Changing a nanobody against an alpha/beta hydrolase

Target, an alpha/beta hydrolase from Actinomycetes: MRAARSQVSRFTRVCAYDRPDVRVTGADVSTPRPQPHTVDLDVNDLDAMLTSLGEQKPYVIVAHSYGGLIATLYARTHPQDVAGLVMVDAVTERMTDVASPGAVKNWDASNAQTSPESREGVRLLDAFDKIEAAAPPRAVPAVVLSADKPWRVDLLPPEAKKGEQVTFDDWLESQQRLSEALGAREHITNTDSGHDIYLYQPRMVVDAIRDVVRASS

Starting nanobody, numbered sequentially along the chain: QVQLQESGGGLVAAGGSLRLSCAASGNISSGSDMGWYRQAPGKERELVASIFADDDEEYADSVKGRFTISRDNAKNTVYLAMASLKPEDTAVYYCAATQLWWFHGEDFILIWGIYWGQGTQVTVSS

A model of the two together, with the target as the first chain:
Amino acid sequence: MRAARSQVSRFTRVCAYDRPDVRVTGADVSTPRPQPHTVDLDVNDLDAMLTSLGEQKPYVIVAHSYGGLIATLYARTHPQDVAGLVMVDAVTERMTDVASPGAVKNWDASNAQTSPESREGVRLLDAFDKIEAAAPPRAVPAVVLSADKPWRVDLLPPEAKKGEQVTFDDWLESQQRLSEALGAREHITNTDSGHDIYLYQPRMVVDAIRDVVRASS
Amino acid sequence: QVQLQESGGGLVAAGGSLRLSCAASGNISSGSDMGWYRQAPGKERELVASIFADDDEEYADSVKGRFTISRDNAKNTVYLAMASLKPEDTAVYYCAATQLWWFHGEDFILIWGIYWGQGTQVTVSS
């Protein structure tokens, strides 16, 4: 219990911080974002940030949700800089192998409408195309964690319910395809968690990070 | 950049004790996770002990009850007290520190960097 509470507090503090103009020693470096946002510009900003810090490569990268597309493209374009990956209910281009083209198109449109400011203007289909055009990634230790509690369809706006839709079953299959594509050491699906797995099961997420760090050493 | 300086290694007889120190300097967050790893000739590097930001501790089974990790956060220094040393404990001991960086908003990326010291030799004679 004590270790779990401490790990949650440390993890949660880091995950909540996203202000771009505040210097934080060794904790958080946010990037100014010109408009429109695209996944390749996000990757360039990540690389510029890591380069400016002068930190020793390679890194273990932990990515949640949309951050999964940034991490995927980064690993393909900077393969020597990545020592390992932890994907926490991450968005993956493998969805295009699973859901109908209409469902993916509607998902892209819905995401563009409802995205937070940090990724305003990002188009999922554009990001998927850029990832597919990049070189295959170098194999690294990876763990995939996936939510096992579906999102609440009844809470979505009416616009997000029209036509063909990406289902939670589609999401779970996309997670399996991501795990296979990464050659993941483990794909944890019994998470007792919704999308923000680190809020439900912070110890599970920290343990996955430590496993990847040890495997990449 | 983070730099790690180990000290306290040496030659000791079986059953003896040593205390290793690792001072961290540079842009390291106070209370970062730190730990000790070791590598014997011809073997893979293995975790010996870790101490986390909340002072929780983790030990390899082979050293439980004999080794104690501790930390002085004011000095960014971690210690490994080694007692009841055995010839099997002979290895180069490395200090490691992790650094955590945040990038991007609520759909986050965390960068988990690991920094290694140069190592200190511990030799336990029969």

All structures and effects here are computed rather than measured, resting on how a structure prediction model rates the interface.

1. The starting nanobody, the first parent, has no reliable placement on the target, so its contacts are unknown. What follows from p.Gly31Tyr + p.Phe52Tyr + p.Leu110Lys + p.Trp112Arg, which span all three CDR loops? Predicted affinity is lower, and the parent stays. Putting charges in place of two hydrophobic CDR3 residues may be costly, but no dependable complex emerges to show this.

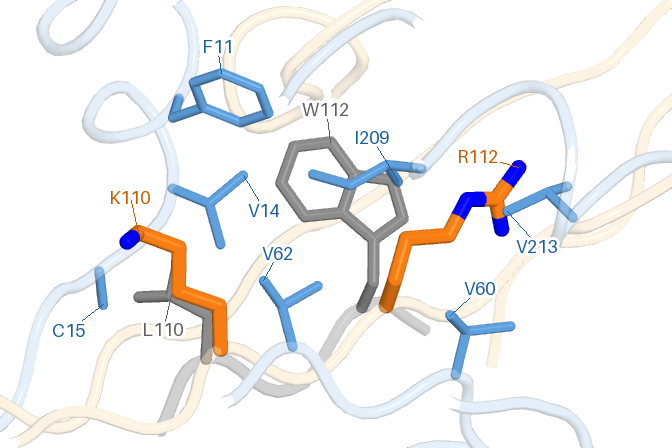
The changes p.Trp112Arg + p.Leu110Lys with target Phe11, Val60 and Ile209; old side chains are gray, new ones orange and target residues blue. Here and below, any dashes link polar atoms that lie close in one sampled model; the description keeps to bonds found in a majority of the models.

2. What does p.Ser32Gln + p.Trp102Tyr + p.His104Tyr + p.Gly105Ile, one change in CDR1 and three in CDR3, do to the same parent? It lowers predicted affinity and is dropped. The binder's position remains uncertain, so contacts offer no explanation.

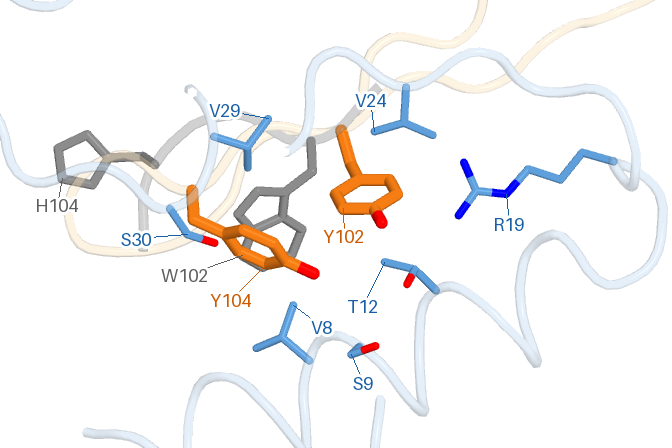
The changes p.His104Tyr + p.Trp102Tyr with target Val8, Thr12 and Val24.

3. How does p.Leu100Asn + p.Asp107Thr fare, making a hydrophobic and an acidic CDR3 residue both neutral and polar? Predicted affinity falls, and neither change is kept. Without a trustworthy complex before or after, the cause stays open.

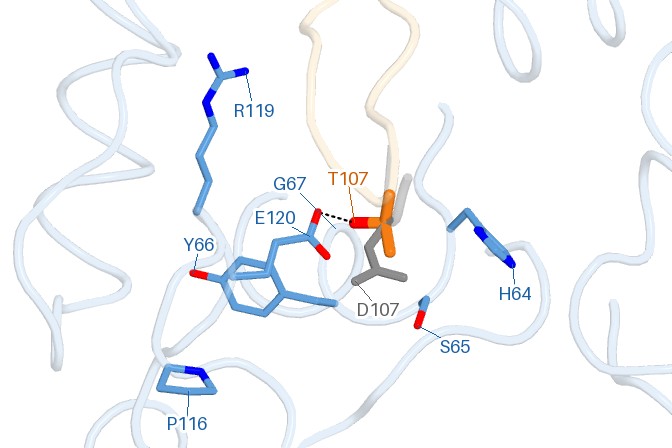
The change p.Asp107Thr with target Ser65, Tyr66 and Arg119.

4. What if CDR2 gains a ring while CDR3 loses a ring and a charge, through p.Ala53Phe + p.Gly105Ser + p.Glu106Gly + p.Phe108Leu? The variant has lower predicted affinity and is discarded. It too lacks a settled position, and no single change can be blamed.

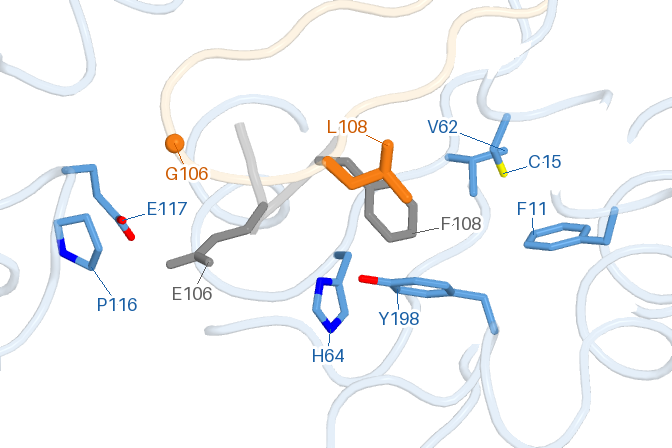
The changes p.Phe108Leu + p.Glu106Gly with target Phe11, His64 and Tyr198.

5. What happens when that CDR2 change has other CDR3 partners, in p.Ala53Phe + p.Asp107Pro + p.Phe108Met? Predicted affinity is about unchanged, so the parent stays. The model still cannot place the binder with confidence.

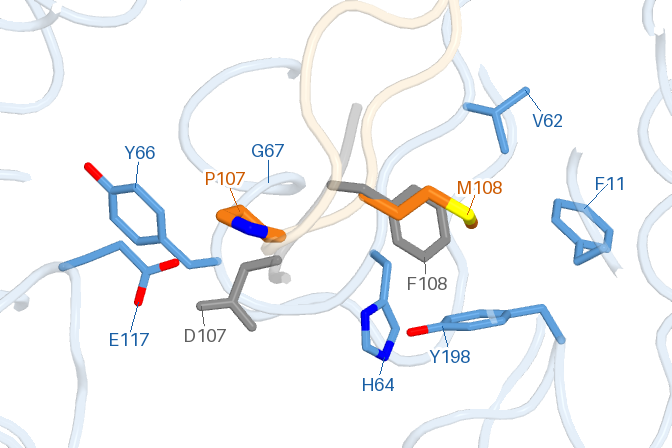
The changes p.Phe108Met + p.Asp107Pro with target His64, Tyr66 and Gly67.

6. What comes of p.Asp54Glu + p.His104Ile + p.Trp112Asp, which lengthens a CDR2 acid and replaces two CDR3 rings? Lower predicted affinity rules the set out. There are no reliable contacts to interpret, though as in trial 1 a charge has gone into position 112.

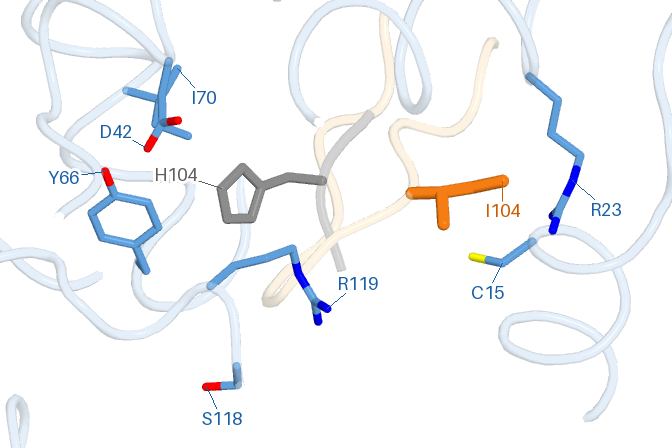
The change p.His104Ile with target Asp42, Tyr66 and Ile70.

7. How does the still unplaced parent respond when p.Glu106Gly + p.Ile109Val + p.Trp112Leu shrinks three CDR3 side chains? Predicted affinity is higher, and this variant becomes the parent. A defined complex appears: binder Val109 rests against target Gly67 and Ile70, while Gly106 only grazes target His64. Binder Leu112 meets target Ile209 and forms a backbone hydrogen bond with target Val60. The smaller residues may let CDR3 lie along a target strand, although their separate contributions are unknown.

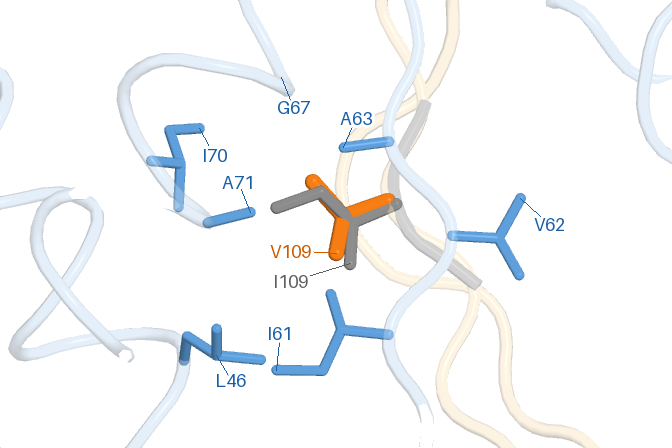
The change p.Ile109Val with target Leu46, Gly67 and Ile70.

8. In CDR3, Asp107 touches target Ser65 and Tyr66 and forms a salt bridge with target Arg119, while Phe108 contacts target Phe11, His64 and Tyr198. Binder Val109 meets target Gly67 and Ile70, and Ile114 meets target Val60 and Val213. What does p.Asp107Tyr + p.Phe108Gln + p.Val109Ile + p.Ile114Trp do? Predicted affinity drops, and the parent is retained. The placement becomes uncertain again, perhaps because larger residues crowd the loop as it also loses a charge pair.

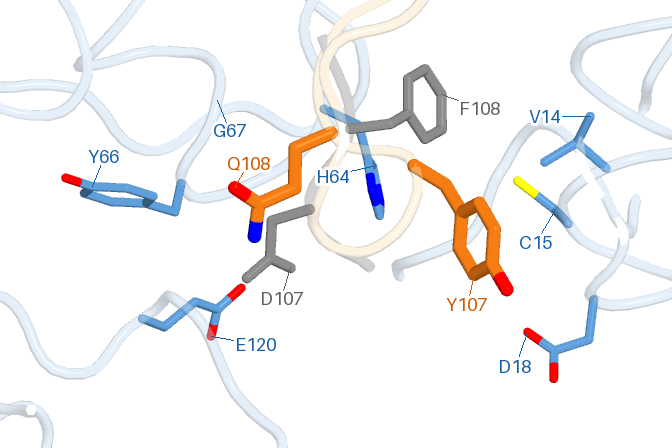
The changes p.Phe108Gln + p.Asp107Tyr with target His64, Tyr66 and Glu120.

9. CDR1 Ser30 has no consistent partner, whereas CDR3 Phe108 lies against target Phe11, His64 and Tyr198. What is the effect of p.Ser30Asn + p.Phe108Met? The pair raises predicted affinity and is carried forward. Binder Met108 keeps a backbone hydrogen bond to target His64 and now meets target Tyr66, Gly67 and Glu120; Asn30 merely brushes target Val22 and Arg23. The binder shifts, giving up some contacts but bringing Trp102 onto target Gly26 and Ala27, and Phe103 onto target Asp42. Flexible methionine may permit this adjustment, but it is not tested alone.

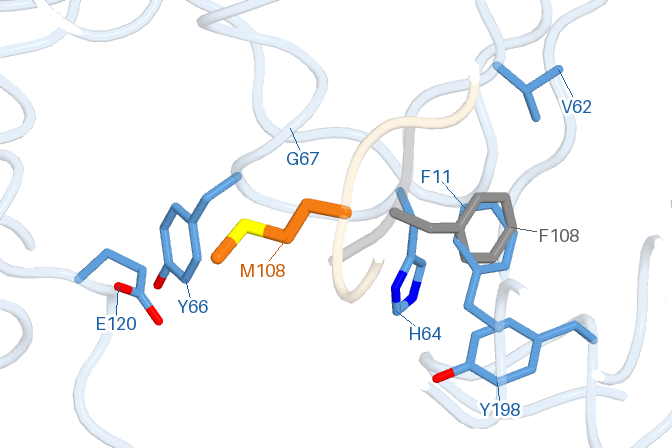
The change p.Phe108Met with target His64, Tyr66, Gly67 and Glu120.

10. CDR1 Gly31 makes no lasting contact. In CDR3, the Gly105 backbone hydrogen-bonds to target Asp28, that of Gly106 to target Ser9 and Thr12, and Ile111 nestles among target Leu46, Leu50, Tyr59 and Ile61. How does p.Gly31Met + p.Gly105Asn + p.Gly106Gln + p.Ile111Tyr fare? Predicted affinity is far lower, and the set is rejected. No reliable complex remains. Tyrosine may be too large and polar for isoleucine's hydrophobic pocket, though the other changes could contribute.

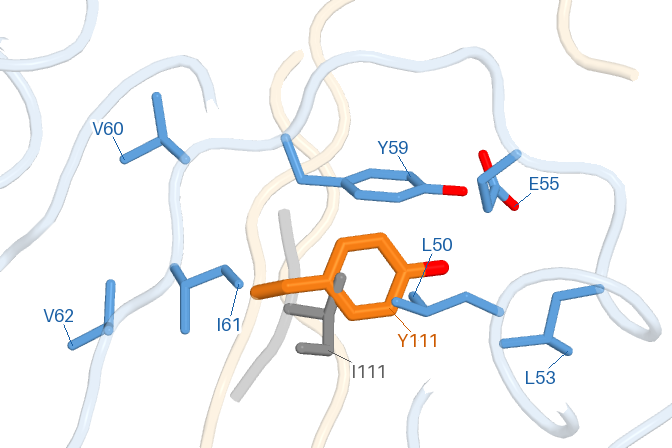
The change p.Ile111Tyr with target Leu50, Tyr59 and Ile61.

11. CDR3 Leu110 sits against target Phe11, Thr12 and Cys15 and pairs its backbone with target Val62. What does p.Leu110Trp do by itself? It gives lower predicted affinity, so leucine stays. Tryptophan keeps the backbone bond but contacts target Val8, Val62 and Tyr198 instead. The binder moves, separating Trp102 from target Ala27 and Phe103 from target Asp42, which suggests that the ring does not fit leucine's space.

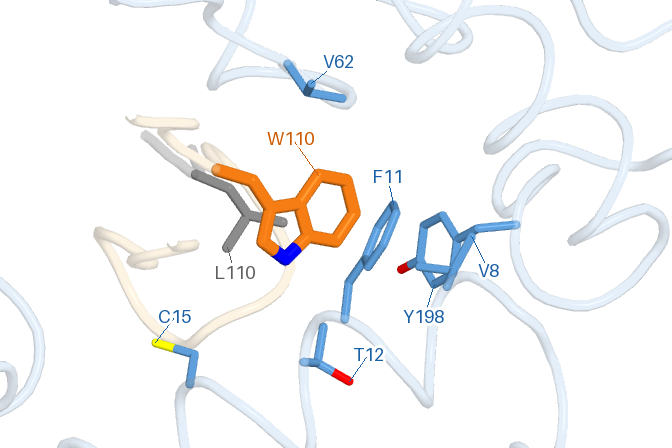
The change p.Leu110Trp with target Val8, Phe11, Val62 and Tyr198.

12. In CDR2, Phe52 leans on target Arg210 and Asp54 forms a salt bridge with target Arg203. Binder Gly31 still lacks a partner, and Gly106 bonds to target Ser9 and Thr12. What follows from p.Gly31Trp + p.Phe52Gln + p.Asp54Arg + p.Gly106Ile? Predicted affinity falls steeply, leaving the parent in place. The variant cannot be placed reliably. Repulsion between binder Arg54 and the target's arginines is one plausible cause among several.

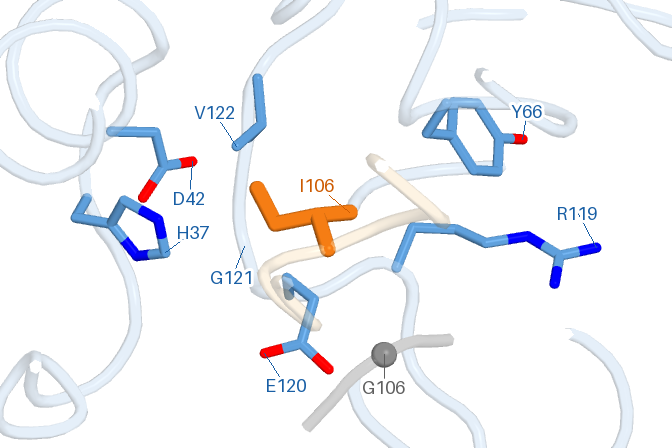
The change p.Gly106Ile, laid onto the parent's pose, with target His37, Asp42 and Glu120.

13. CDR2 Asp54 pairs with target Arg203. In CDR3, Phe103 contacts target Ser30, Asp42, Asp45, Leu46 and Ile70, Gly106 bonds to target Ser9 and Thr12, and Gly113 scarcely reaches target Tyr59. What does p.Asp54Glu + p.Phe103Trp + p.Gly106Arg + p.Gly113Val bring? Higher predicted affinity makes this the new parent. Binder Glu54 pairs with target Arg210, Trp103 extends to target Met49, and Val113 rests on target Glu55 and Tyr59. Binder Arg106 forms salt bridges with target Asp42 and Glu120 and a hydrogen bond to target His37. Matched charges and fuller packing probably help, but the credit belongs to the set.

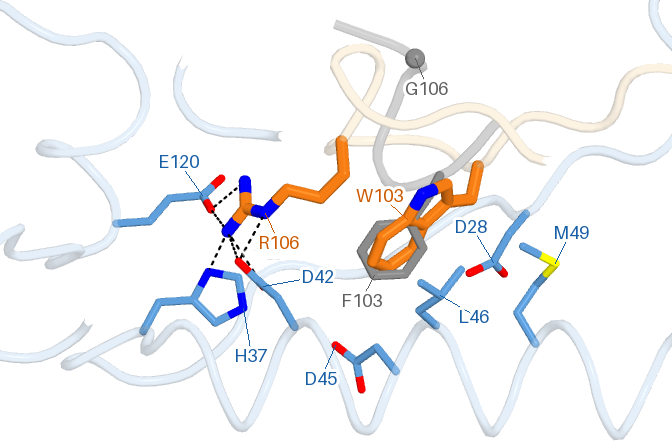
The changes p.Phe103Trp + p.Gly106Arg with target Asp42, Leu46, Met49 and Glu120.

14. CDR3 Gly105 now lightly touches target Ser30. What happens with p.Gly105Ser alone? Predicted affinity rises, and serine is kept. It hydrogen-bonds to target Asp28 and Ser30, and binder His104 settles against target Asp28, apparently outweighing losses such as the bond from Arg106 to target His37. The same change belongs to the losing set in trial 4, so its benefit may depend on its neighbors or be masked there.

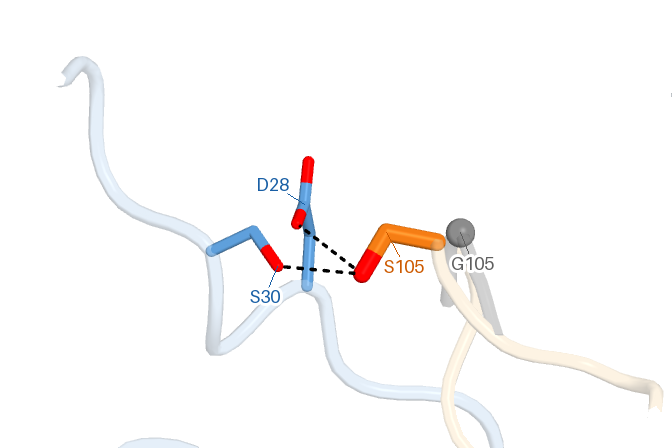
The change p.Gly105Ser with target Asp28 and Ser30.

15. CDR1 Ser29 hydrogen-bonds to the backbone of target Asp21 and Arg23. In CDR3, Asp107 contacts target Ser9 and Thr12, Leu110 meets target Phe11, Thr12 and Cys15, and Leu112 meets target Ile209. How does p.Ser29Gly + p.Asp107Phe + p.Leu110Phe + p.Leu112Tyr turn out? Its predicted affinity is much lower, and it is discarded. Backbone pairing with target Val60 and Val62 survives, but the binder shifts: Gly29 loses its hold and Phe107 moves to target Asp42, Asp45 and Ile70. The added rings may displace the loop, with the lost serine bonds adding to the cost.

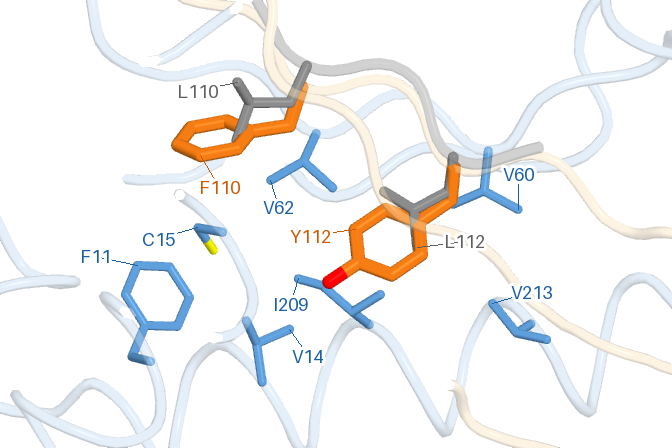
The changes p.Leu112Tyr + p.Leu110Phe with target Cys15, Val60, Val62 and Ile209.

16. CDR3 His104 lies against target Asp28. What results when p.His104Gly removes its side chain? Predicted affinity is far lower, so histidine remains. Glycine makes a backbone hydrogen bond with target Tyr17 in a shifted complex, while binder Ser29 loses its bond to target Arg23, Leu100 leaves target Cys15 and Trp101 leaves target Thr25. Histidine's modest contact hardly explains so large an effect; it may also help hold the loop's shape.

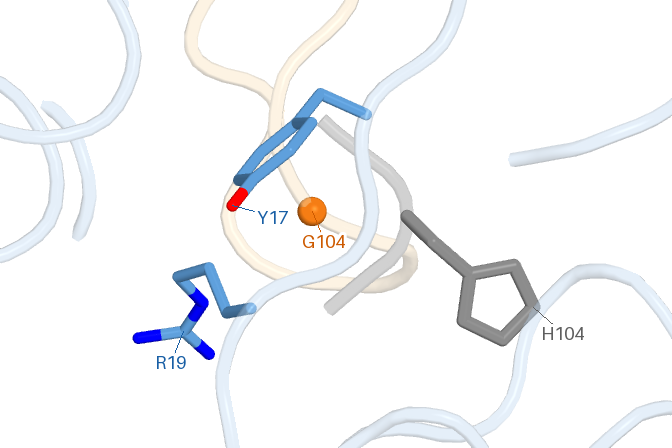
The change p.His104Gly, with the parent laid onto the variant's pose, beside target Tyr17 and Arg19.

17. In CDR3, Trp102 covers target Val8, Thr12, Val24 and Gly26, and Trp103 covers target Val29, Leu46, Met49 and Ile70. Binder Arg106 pairs with target Asp42 and Glu120, and Asp107 contacts target Ser9 and Thr12. What does p.Trp102Thr + p.Trp103Phe + p.Arg106Gly + p.Asp107Ile do? It lowers predicted affinity sharply, and the parent stands. The binder shifts, with Thr102 making only glancing contacts, Phe103 meeting target Asp45, Leu46 and Met49, and Ile107 meeting target Tyr198. Binder Gly106 has no steady partner. Losing aromatic surface and salt bridges together is the likely cost.

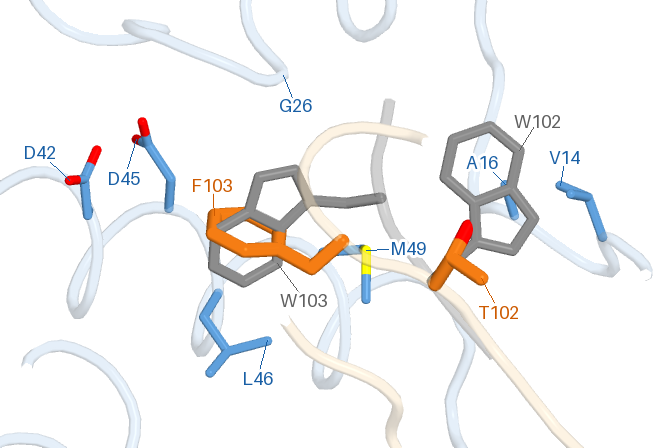
The changes p.Trp103Phe + p.Trp102Thr with target Ala16, Asp45, Leu46 and Met49.

The best design comes from trial 14 and also carries the changes of trials 7, 9 and 13, with arginine superseding glycine at position 106. Its modelled interface is confident, and its predicted affinity is far higher than at the start.

Final nanobody: QVQLQESGGGLVAAGGSLRLSCAASGNISNGSDMGWYRQAPGKERELVASIFAEDDEEYADSVKGRFTISRDNAKNTVYLAMASLKPEDTAVYYCAATQLWWWHSRDMVLILVIYWGQGTQVTVSS

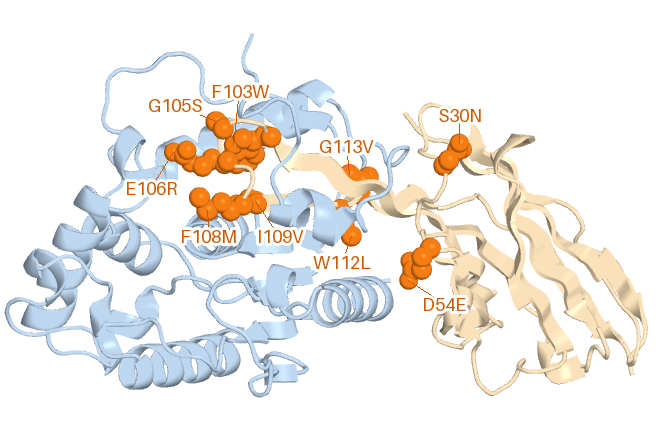
The whole final complex, with the target pale blue, the binder pale orange and side chains that differ from the start as orange spheres.

The predictions favor an interface carried mainly by CDR3, with binder positions 108, 110 and 112 pairing their backbones with target His64, Val62 and Val60. This stretch suits hydrophobic, nonaromatic side chains: Met108, Val109, Leu110, Ile111, Leu112 and Val113. Earlier in the loop, they favor broad tryptophans at 102 and 103, histidine at 104, a small hydrogen-bonding serine at 105, and arginine at 106 facing target Asp42 and Glu120. Outside CDR3, binder Ser29 bonds to a target loop, and binder Asp33, Glu54, Asp56 and Glu58 complement the target's Arg19, Arg203, Arg210 and Arg214.

Single changes support serine at 105 and argue against tryptophan at 110 and glycine at 104. Less certainly, because the changes come in groups, the predictions disfavor rings at 111 or 112, charges at 110 or 112, a positive residue at 54, and trimming the large side chains at 102, 103 and 106.